The target was the HopJ type III effector protein from Marinobacter.

Target sequence: MNVNDALRIHLASLDGGHGDFGDTLALVERHFTYQPTGFHNGPEFNAAGENMGSCKVFGIAQYCSLNEADTLKLFAQHYQQVLDNPADESHANIRQFISTGWSGIRFENAPLRLRETPPEPDTREGTHS

Starting nanobody (VHH), numbered sequentially along the chain: DVQLVESGGGLVQAGGSLRLSCAASGFTGIVLGIYWGRQAPGKGREWVSGILGKRGIKAYAKSVKGRFTISRDNAKNTLYLQMNNLKPEDTALYYCARLVSGRGIKSYWGQGTQVTVSS

Computed backbone of the complex, before any changes:
Amino acid sequence: MNVNDALRIHLASLDGGHGDFGDTLALVERHFTYQPTGFHNGPEFNAAGENMGSCKVFGIAQYCSLNEADTLKLFAQHYQQVLDNPADESHANIRQFISTGWSGIRFENAPLRLRETPPEPDTREGTHS
Amino acid sequence: DVQLVESGGGLVQAGGSLRLSCAASGFTGIVLGIYWGRQAPGKGREWVSGILGKRGIKAYAKSVKGRFTISRDNAKNTLYLQMNNLKPEDTALYYCARLVSGRGIKSYWGQGTQVTVSS
Repeated sequence: MNVNDALRIHLASLDGGHGDFGDTLALVERHFTYQPTGFHNGPEFNAAGENMGSCKVFGIAQYCSLNEADTLKLFAQHYQQVLDNPADESHANIRQFISTGWSGIRFENAPLRLRETPPEPDTREGTHS
Repeated sequence: DVQLVESGGGLVQAGGSLRLSCAASGFTGIVLGIYWGRQAPGKGREWVSGILGKRGIKAYAKSVKGRFTISRDNAKNTLYLQMNNLKPEDTALYYCARLVSGRGIKSYWGQGTQVTVSS
């Protein structure tokens, strides 16, 4: 299954009230090798190795060209915590993205490199797999 | 030069309604959210309701959900709080606030408007 299809299935699961942030991170790990990098989110800077969960979410969402609303869903229960606690200062990268969206995101380097996945088993005759 | 000016407070009987307004001017930086908070005598501040980001995601504290409605008028740069079915425990100084980014997250508050709910 390609990453775009897997991401759509995961988003549908989150919309149904299933899955959590751990599942988002597992999806990233399954399809990508993570490459820590610095990144900007509006006026805020995150050094390489800081806020790795946010870096991974913004990385896969950018790779798959998700809109801002679907990107926020990937934060799962952490996004809900922001919605439930609007005056809190926690989850700064989520709060910032709600305001500046994709126009505020800039990576210093590519955060994710796509893994080669084995060919899917199928009914087609494979001469090599 | 940042100003947040609340109005609309007063004395009301339990079960009654009030509408608060907060006019904002002079703000700088990126506004992450705008919200109403309150402080009852002898207690700490608590958040009441907020609007997050430019898409306007609304949030409410559990104690007021279903009774209070937050809204805004972007043309007038004004935040509103419609308070229905008021209870004596809603008695507090109500203030509006802004959460702004740029040097970390920083909050700005108005001076507040008093709401007193009599039994």

All structures were computer models, and the binding outcomes drawn from them are predictions rather than measurements.

## Variant 1: Arg103Gly

The binder swap Arg103Gly, in CDR3, was predicted to be neutral. The arginine had only grazed target Glu44, whereas the glycine formed a backbone hydrogen bond to it. This bond brought no evident advantage, and the starting design remained the template, the running best on which each variant was built.

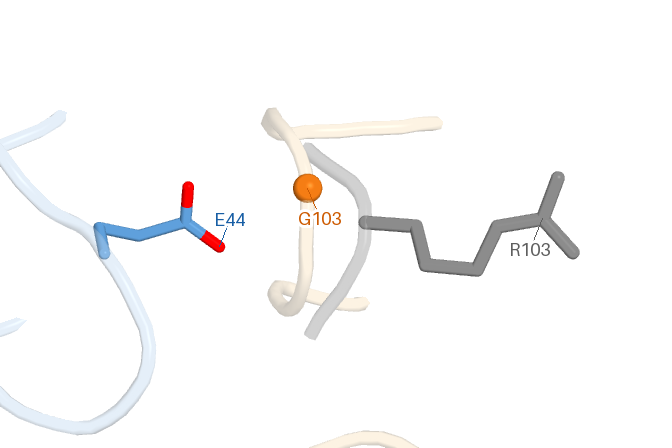
Arg103Gly beside target Glu44, with the old side chain in gray, the new one in orange and the target in blue. In every panel, a dashed line is a polar contact in that particular model; the text counts only contacts that most of the models share.

## Variant 2: Ile57Phe

Ile57Phe, in CDR2, gave a far poorer predicted binder. The isoleucine had rested lightly against target Tyr79, Leu83 and Ile98, and with phenylalanine the complex could not be modeled reliably. Although this patch is hydrophobic, it may have lacked room for a rigid aromatic ring.

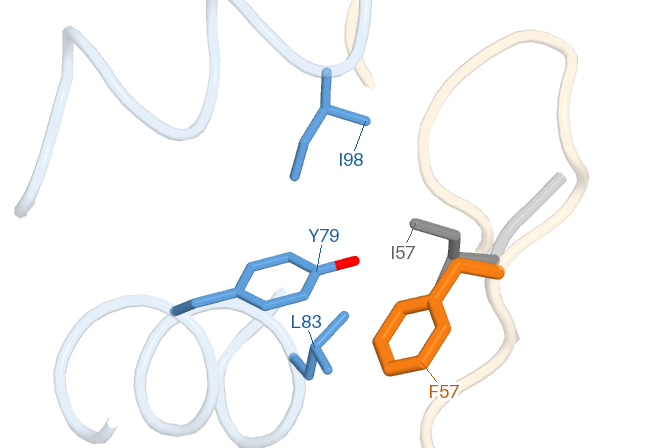
Ile57Phe superimposed on the template's pose, with target Tyr79, Leu83 and Ile98.

## Variant 3: Gly104Glu

In CDR3, Gly104Glu was predicted to be strongly deleterious. The glycine had lain just within reach of target Glu44, and the variant had no dependable binding orientation. Repulsion between the glutamates was one possible cause, as was the loss of glycine's small size and backbone freedom.

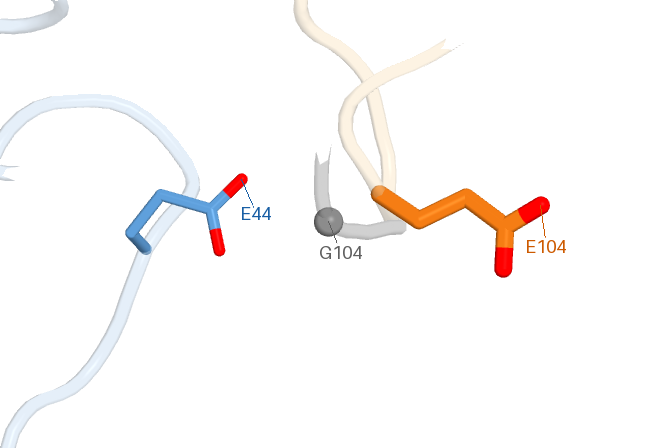
Gly104Glu overlaid on the template's pose, near target Glu44.

## Variant 4: Gly53Arg

The CDR2 swap Gly53Arg produced a much poorer predicted binder. Glycine had made marginal contact with target Ile98 and Ser99, but no convincing complex emerged with arginine. The long, charged side chain probably could not fit where the loop approached this target helix.

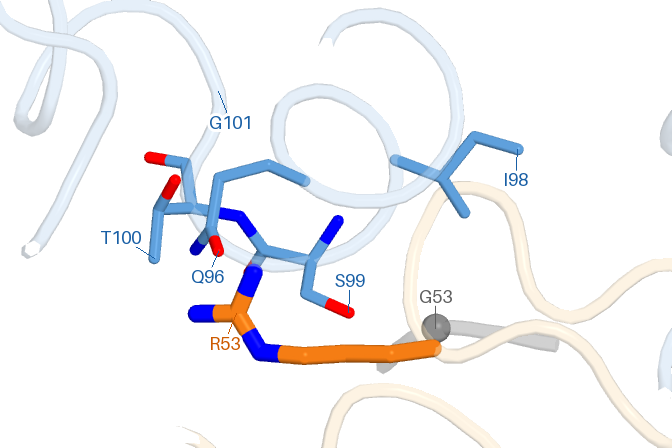
Gly53Arg placed on the template's pose, with target Gln96, Ile98, Ser99, Thr100 and Gly101.

## Variant 5: Gly102Leu

A strongly deleterious effect was predicted for Gly102Leu, in CDR3. The glycine backbone had hydrogen-bonded to target Glu44, whereas the leucine variant could not be placed with confidence. A side chain here may have disturbed the loop shape that presented the backbone to the target.

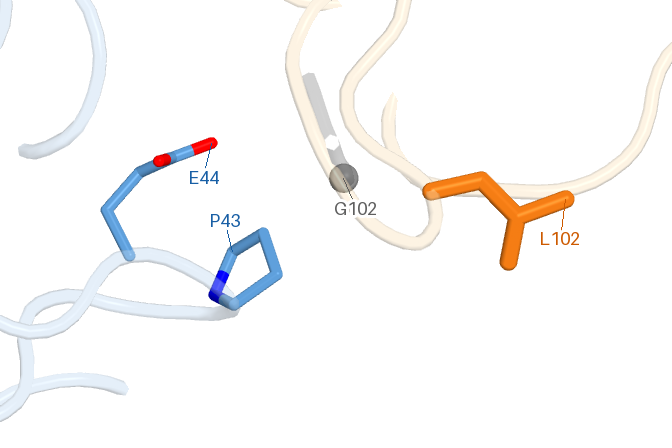
Gly102Leu superimposed on the template's pose, beside target Pro43 and Glu44.

## Variant 6: Gly102Ser

Gly102Ser, at the same position, also gave a far poorer predicted binder. The modeled complex was again too uncertain to show whether the bond to target Glu44 survived. Because small, polar serine fared like leucine, the requirement seemed to be for glycine itself, which can adopt backbone angles unfavorable to other residues.

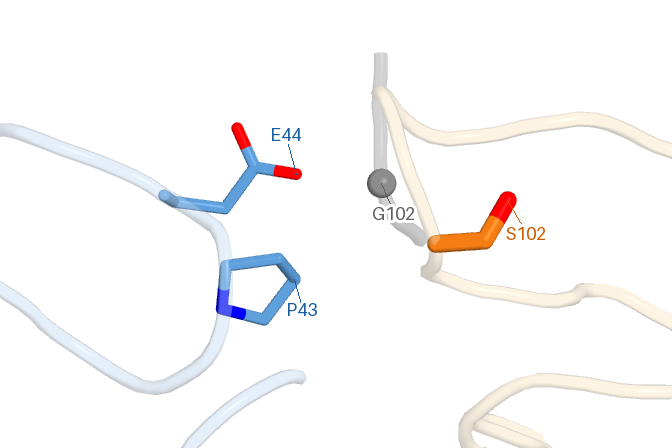
Gly102Ser overlaid on the template's pose, beside target Pro43 and Glu44.

## Variant 7: Ile34Gln

Ile34Gln, in CDR1, was predicted to be beneficial, and the variant became the template. Neither residue contacted the target consistently, but binder Leu99 now packed against target Glu89. The benefit was therefore probably indirect, perhaps arising from a shift in how CDR3 sat on the nanobody.

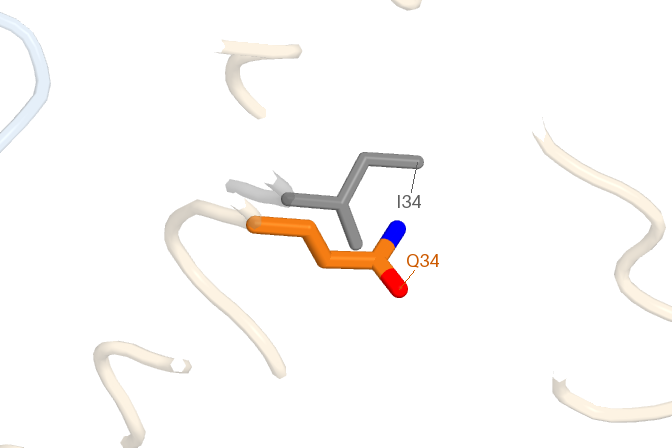
Ile34Gln, with no target residue near enough to be drawn.

## Variant 8: Arg103Gly

On the template carrying Gln34, Arg103Gly left predicted binding essentially unchanged and was not kept. Arginine and glycine each only brushed target Glu44, suggesting that the positive side chain contributed little despite the acidic residue nearby.

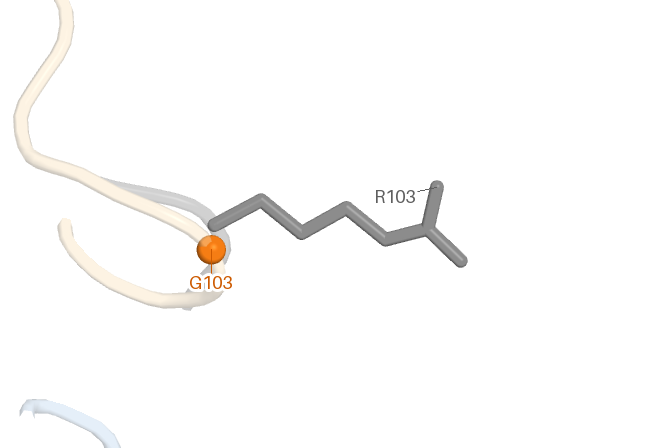
Arg103Gly, with no target residue within drawing range.

## Variant 9: Ser107Arg

The CDR3 swap Ser107Arg yielded a better predicted binder and was carried forward. Serine had hydrogen-bonded to target Glu89. Arginine lay against that residue, formed a salt bridge with it and hydrogen-bonded to the backbone of target Ala87, so its reach and positive charge appeared to suit this acidic loop. Elsewhere, binder Trp47, Arg55 and Ile105 gained packing against target Ala87, Ile98 and Glu89, respectively.

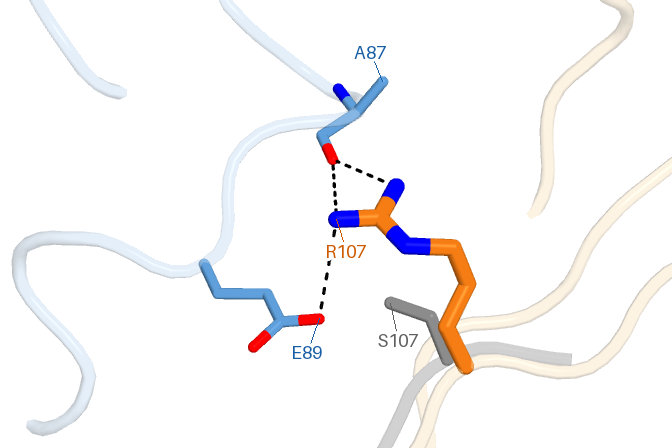
Ser107Arg with target Ala87 and Glu89.

## Variant 10: Gly33Ala

Gly33Ala, in CDR1, was predicted to be beneficial and joined the template. Glycine had made no stable target contact, while alanine lightly touched target Pro86. Binder Arg55 also gained contact with target Ala69, although binder Leu99 and Arg107 lost their packing against target Glu89, as did binder Ser101 against target Glu44. These mixed changes did not clearly explain the gain, but the methyl group may have filled a small gap or steadied the backbone.

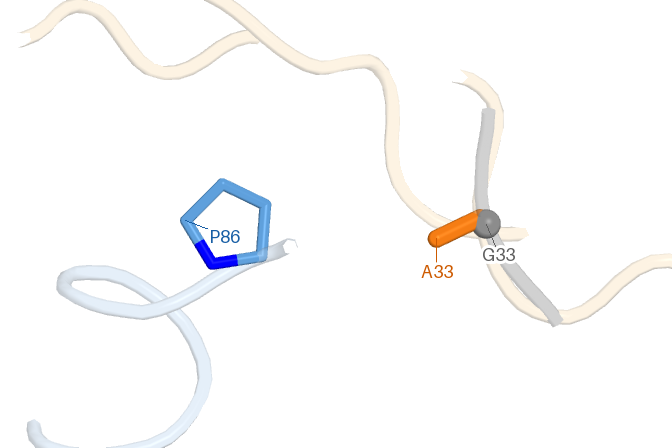
Gly33Ala beside target Pro86.

## Variant 11: Tyr35Met

With Tyr35Met in CDR1, the nanobody was a far poorer predicted binder. Tyrosine had rested on target Ala87, and methionine reached both Pro86 and Ala87. Around it, binder Leu99 moved from target Ala87 to Glu89, where binder Arg107 also regained packing, while binder Arg55 and Ala59 lost their contacts with target Ala69 and Pro86, respectively. The aromatic ring may have organized the surrounding interface in a way that a flexible chain could not.

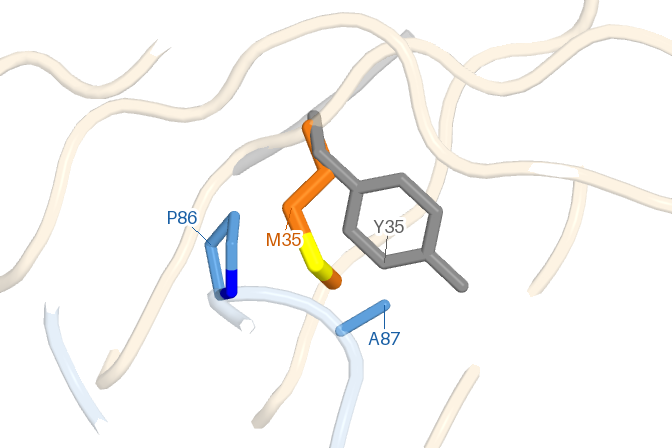
Tyr35Met with target Pro86 and Ala87.

## Variant 12: Tyr35Arg

Tyr35Arg was predicted to be strongly deleterious as well. The ring that had met target Ala87 was gone, and the variant gave no trustworthy complex. A flexible, charged side chain probably matched the nonpolar Pro86 and Ala87 of the target poorly, even with Asp88 next to them.

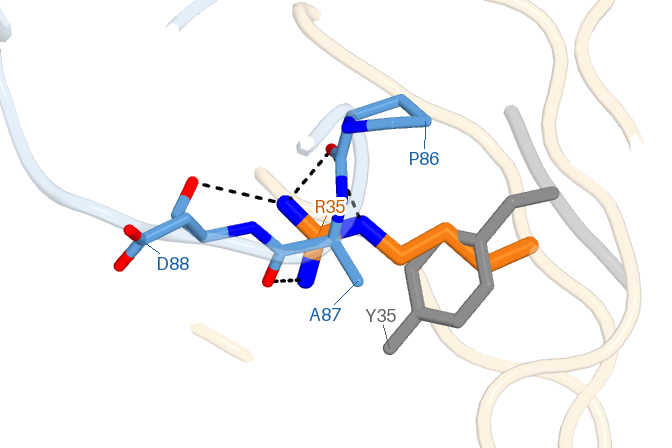
Tyr35Arg with target Pro86, Ala87 and Asp88.

## Variant 13: Leu32Gly

Leu32Gly, in CDR1, made for a much poorer predicted binder. Leucine had lain against target Gln96, and without it the binder's placement became uncertain. Removing the side chain likely took away packing against the target helix and may also have loosened CDR1.

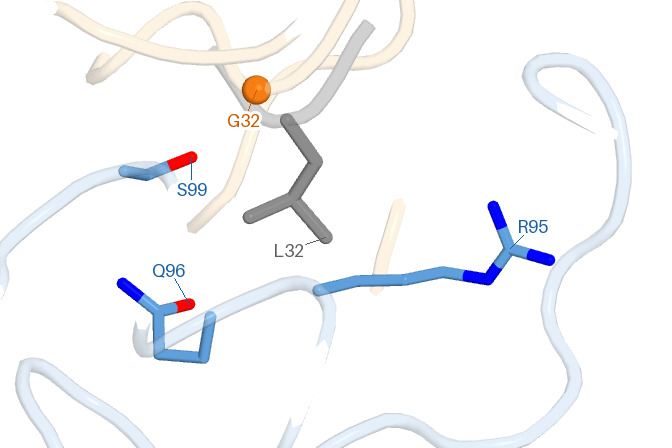
Leu32Gly with target Arg95, Gln96 and Ser99.

## Variant 14: Ile30Trp

The predicted effect of Ile30Trp, in CDR1, was neutral, so the template kept isoleucine. Both side chains sat against target Pro43 and Thr100. This site apparently had room for a larger hydrophobic group but offered no reward for the extra bulk.

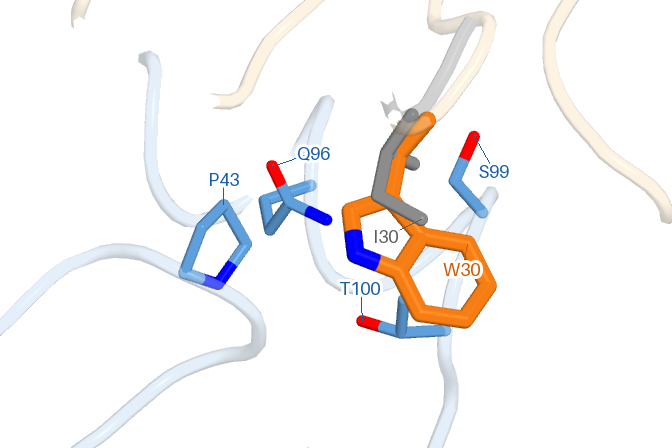
Ile30Trp with target Pro43, Gln96, Ser99 and Thr100.

## Variant 15: Leu32Thr

The CDR1 swap Leu32Thr was predicted to be highly deleterious. Leucine's packing against target Gln96 gave way to glancing contacts with target Arg95, Gln96 and Ser99, and binder Arg55 lost its contact with target Ala69. Together with Leu32Gly, this suggested that the position needed a nonpolar side chain long enough to lie against the helix.

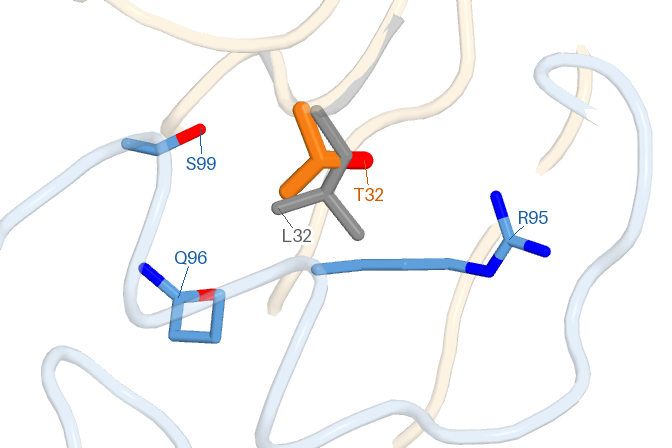
Leu32Thr with target Arg95, Gln96 and Ser99.

## Variant 16: Gly104Gln

Gly104Gln, in CDR3, resulted in a far poorer predicted binder. Glycine had skimmed target Glu44, and the glutamine variant yielded no reliable arrangement. Since glutamine is uncharged, repulsion could not account for both this result and that of Gly104Glu. Limited space or a need for glycine's backbone geometry fitted both.

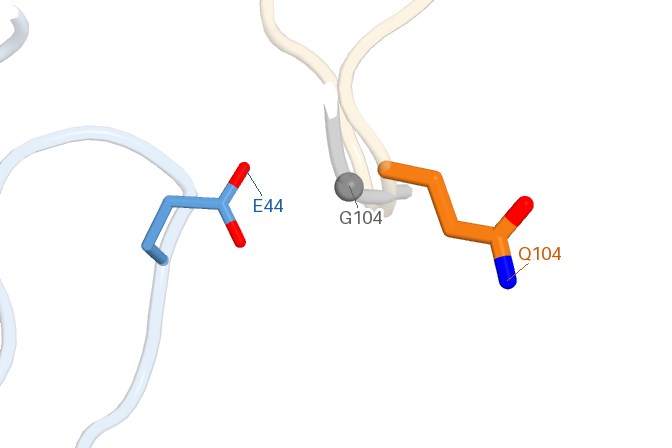
Gly104Gln placed on the template's pose, near target Glu44.

## Variant 17: Arg103Gly

On the template carrying Ala33, Gln34 and Arg107, Arg103Gly was predicted to be beneficial and was retained. Here the arginine at position 103 had no persistent target contact, whereas the new glycine and the neighboring binder Gly104 both gained backbone hydrogen bonds to target Glu44. Added flexibility may have let CDR3 curl around that residue. The same swap had been neutral twice, so its value appeared to depend on the rest of the binder.

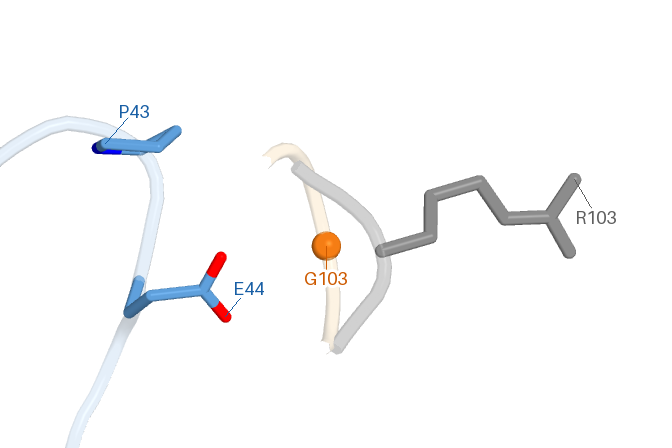
Arg103Gly with target Pro43 and Glu44.

## Variant 18: Tyr35Glu

In CDR1, Tyr35Glu gave a much poorer predicted binder. Tyrosine had leaned on target Ala87, and no credible complex was obtained with glutamate. Repulsion from target Asp88 may have contributed, but neutral, positive and negative replacements all fared badly, pointing to loss of the tyrosine ring as the shared cause.

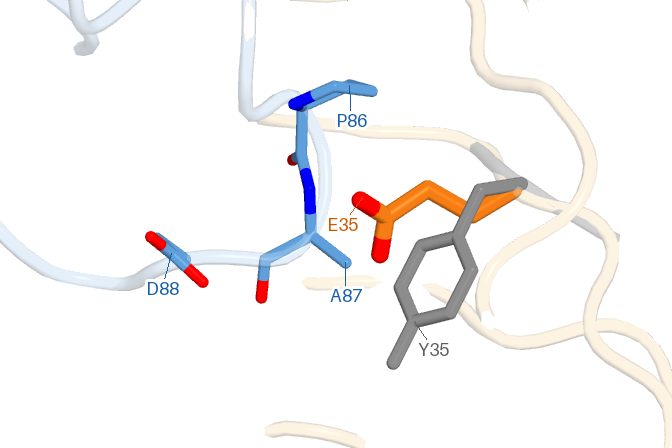
Tyr35Glu overlaid on the template's pose, with target Pro86, Ala87 and Asp88.

## Final design and target preferences

Variant 17, which combined Gly33Ala, Ile34Gln, Arg103Gly and Ser107Arg, ranked highest overall. It was a far better predicted binder than the starting design, and its interface was modeled with confidence.

Final sequence: DVQLVESGGGLVQAGGSLRLSCAASGFTGIVLAQYWGRQAPGKGREWVSGILGKRGIKAYAKSVKGRFTISRDNAKNTLYLQMNNLKPEDTALYYCARLVSGGGIKRYWGQGTQVTVSS

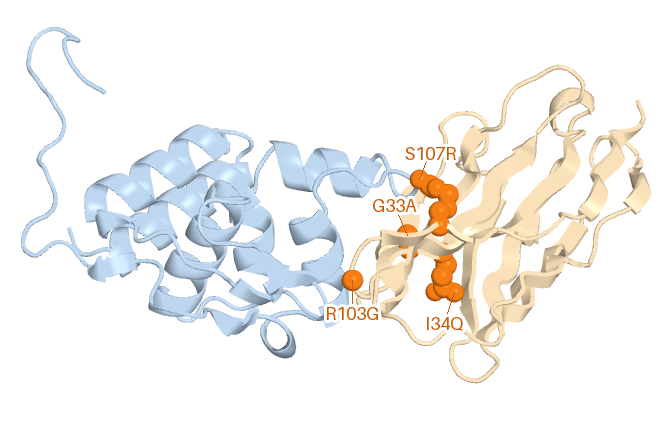
The whole final complex, with the target in pale blue, the binder in pale orange and side chains that differ from the start as orange spheres.

At target Glu44, the predictions favored backbone hydrogen bonds from glycines at binder positions 102 to 104, preceded by Ser101, which hydrogen-bonded to target Gln96. At the target loop from Pro86 to Glu89, they favored the aromatic Tyr35 and the long, positive Arg107 on the binder, accompanied by packing from its Trp47, Ala59, Leu99 and Ile105. Binder Ala33 and Gln34 were also preferred, although they made little or no direct contact.

Along the target helices, the modeled interface relied largely on aliphatic binder side chains: Leu32 against target Gln96, Ile57 against target Leu83, and Leu52 against target Val82, Leu83 and Ile98. Binder Val31 and Lys54 met target Ser99, and binder Arg55 formed a salt bridge with target Glu68, though these positions and Leu52 were never varied. Binder position 30 accepted either isoleucine or tryptophan.

The predictions disfavored adding side chains at binder Gly102 or Gly104, introducing bulky residues at Gly53 or Ile57, shortening Leu32, and exchanging Tyr35 for a flexible or charged residue. Overall, they favored a glycine-rich CDR3, closely fitted nonpolar packing and a positive charge within reach of target Glu89.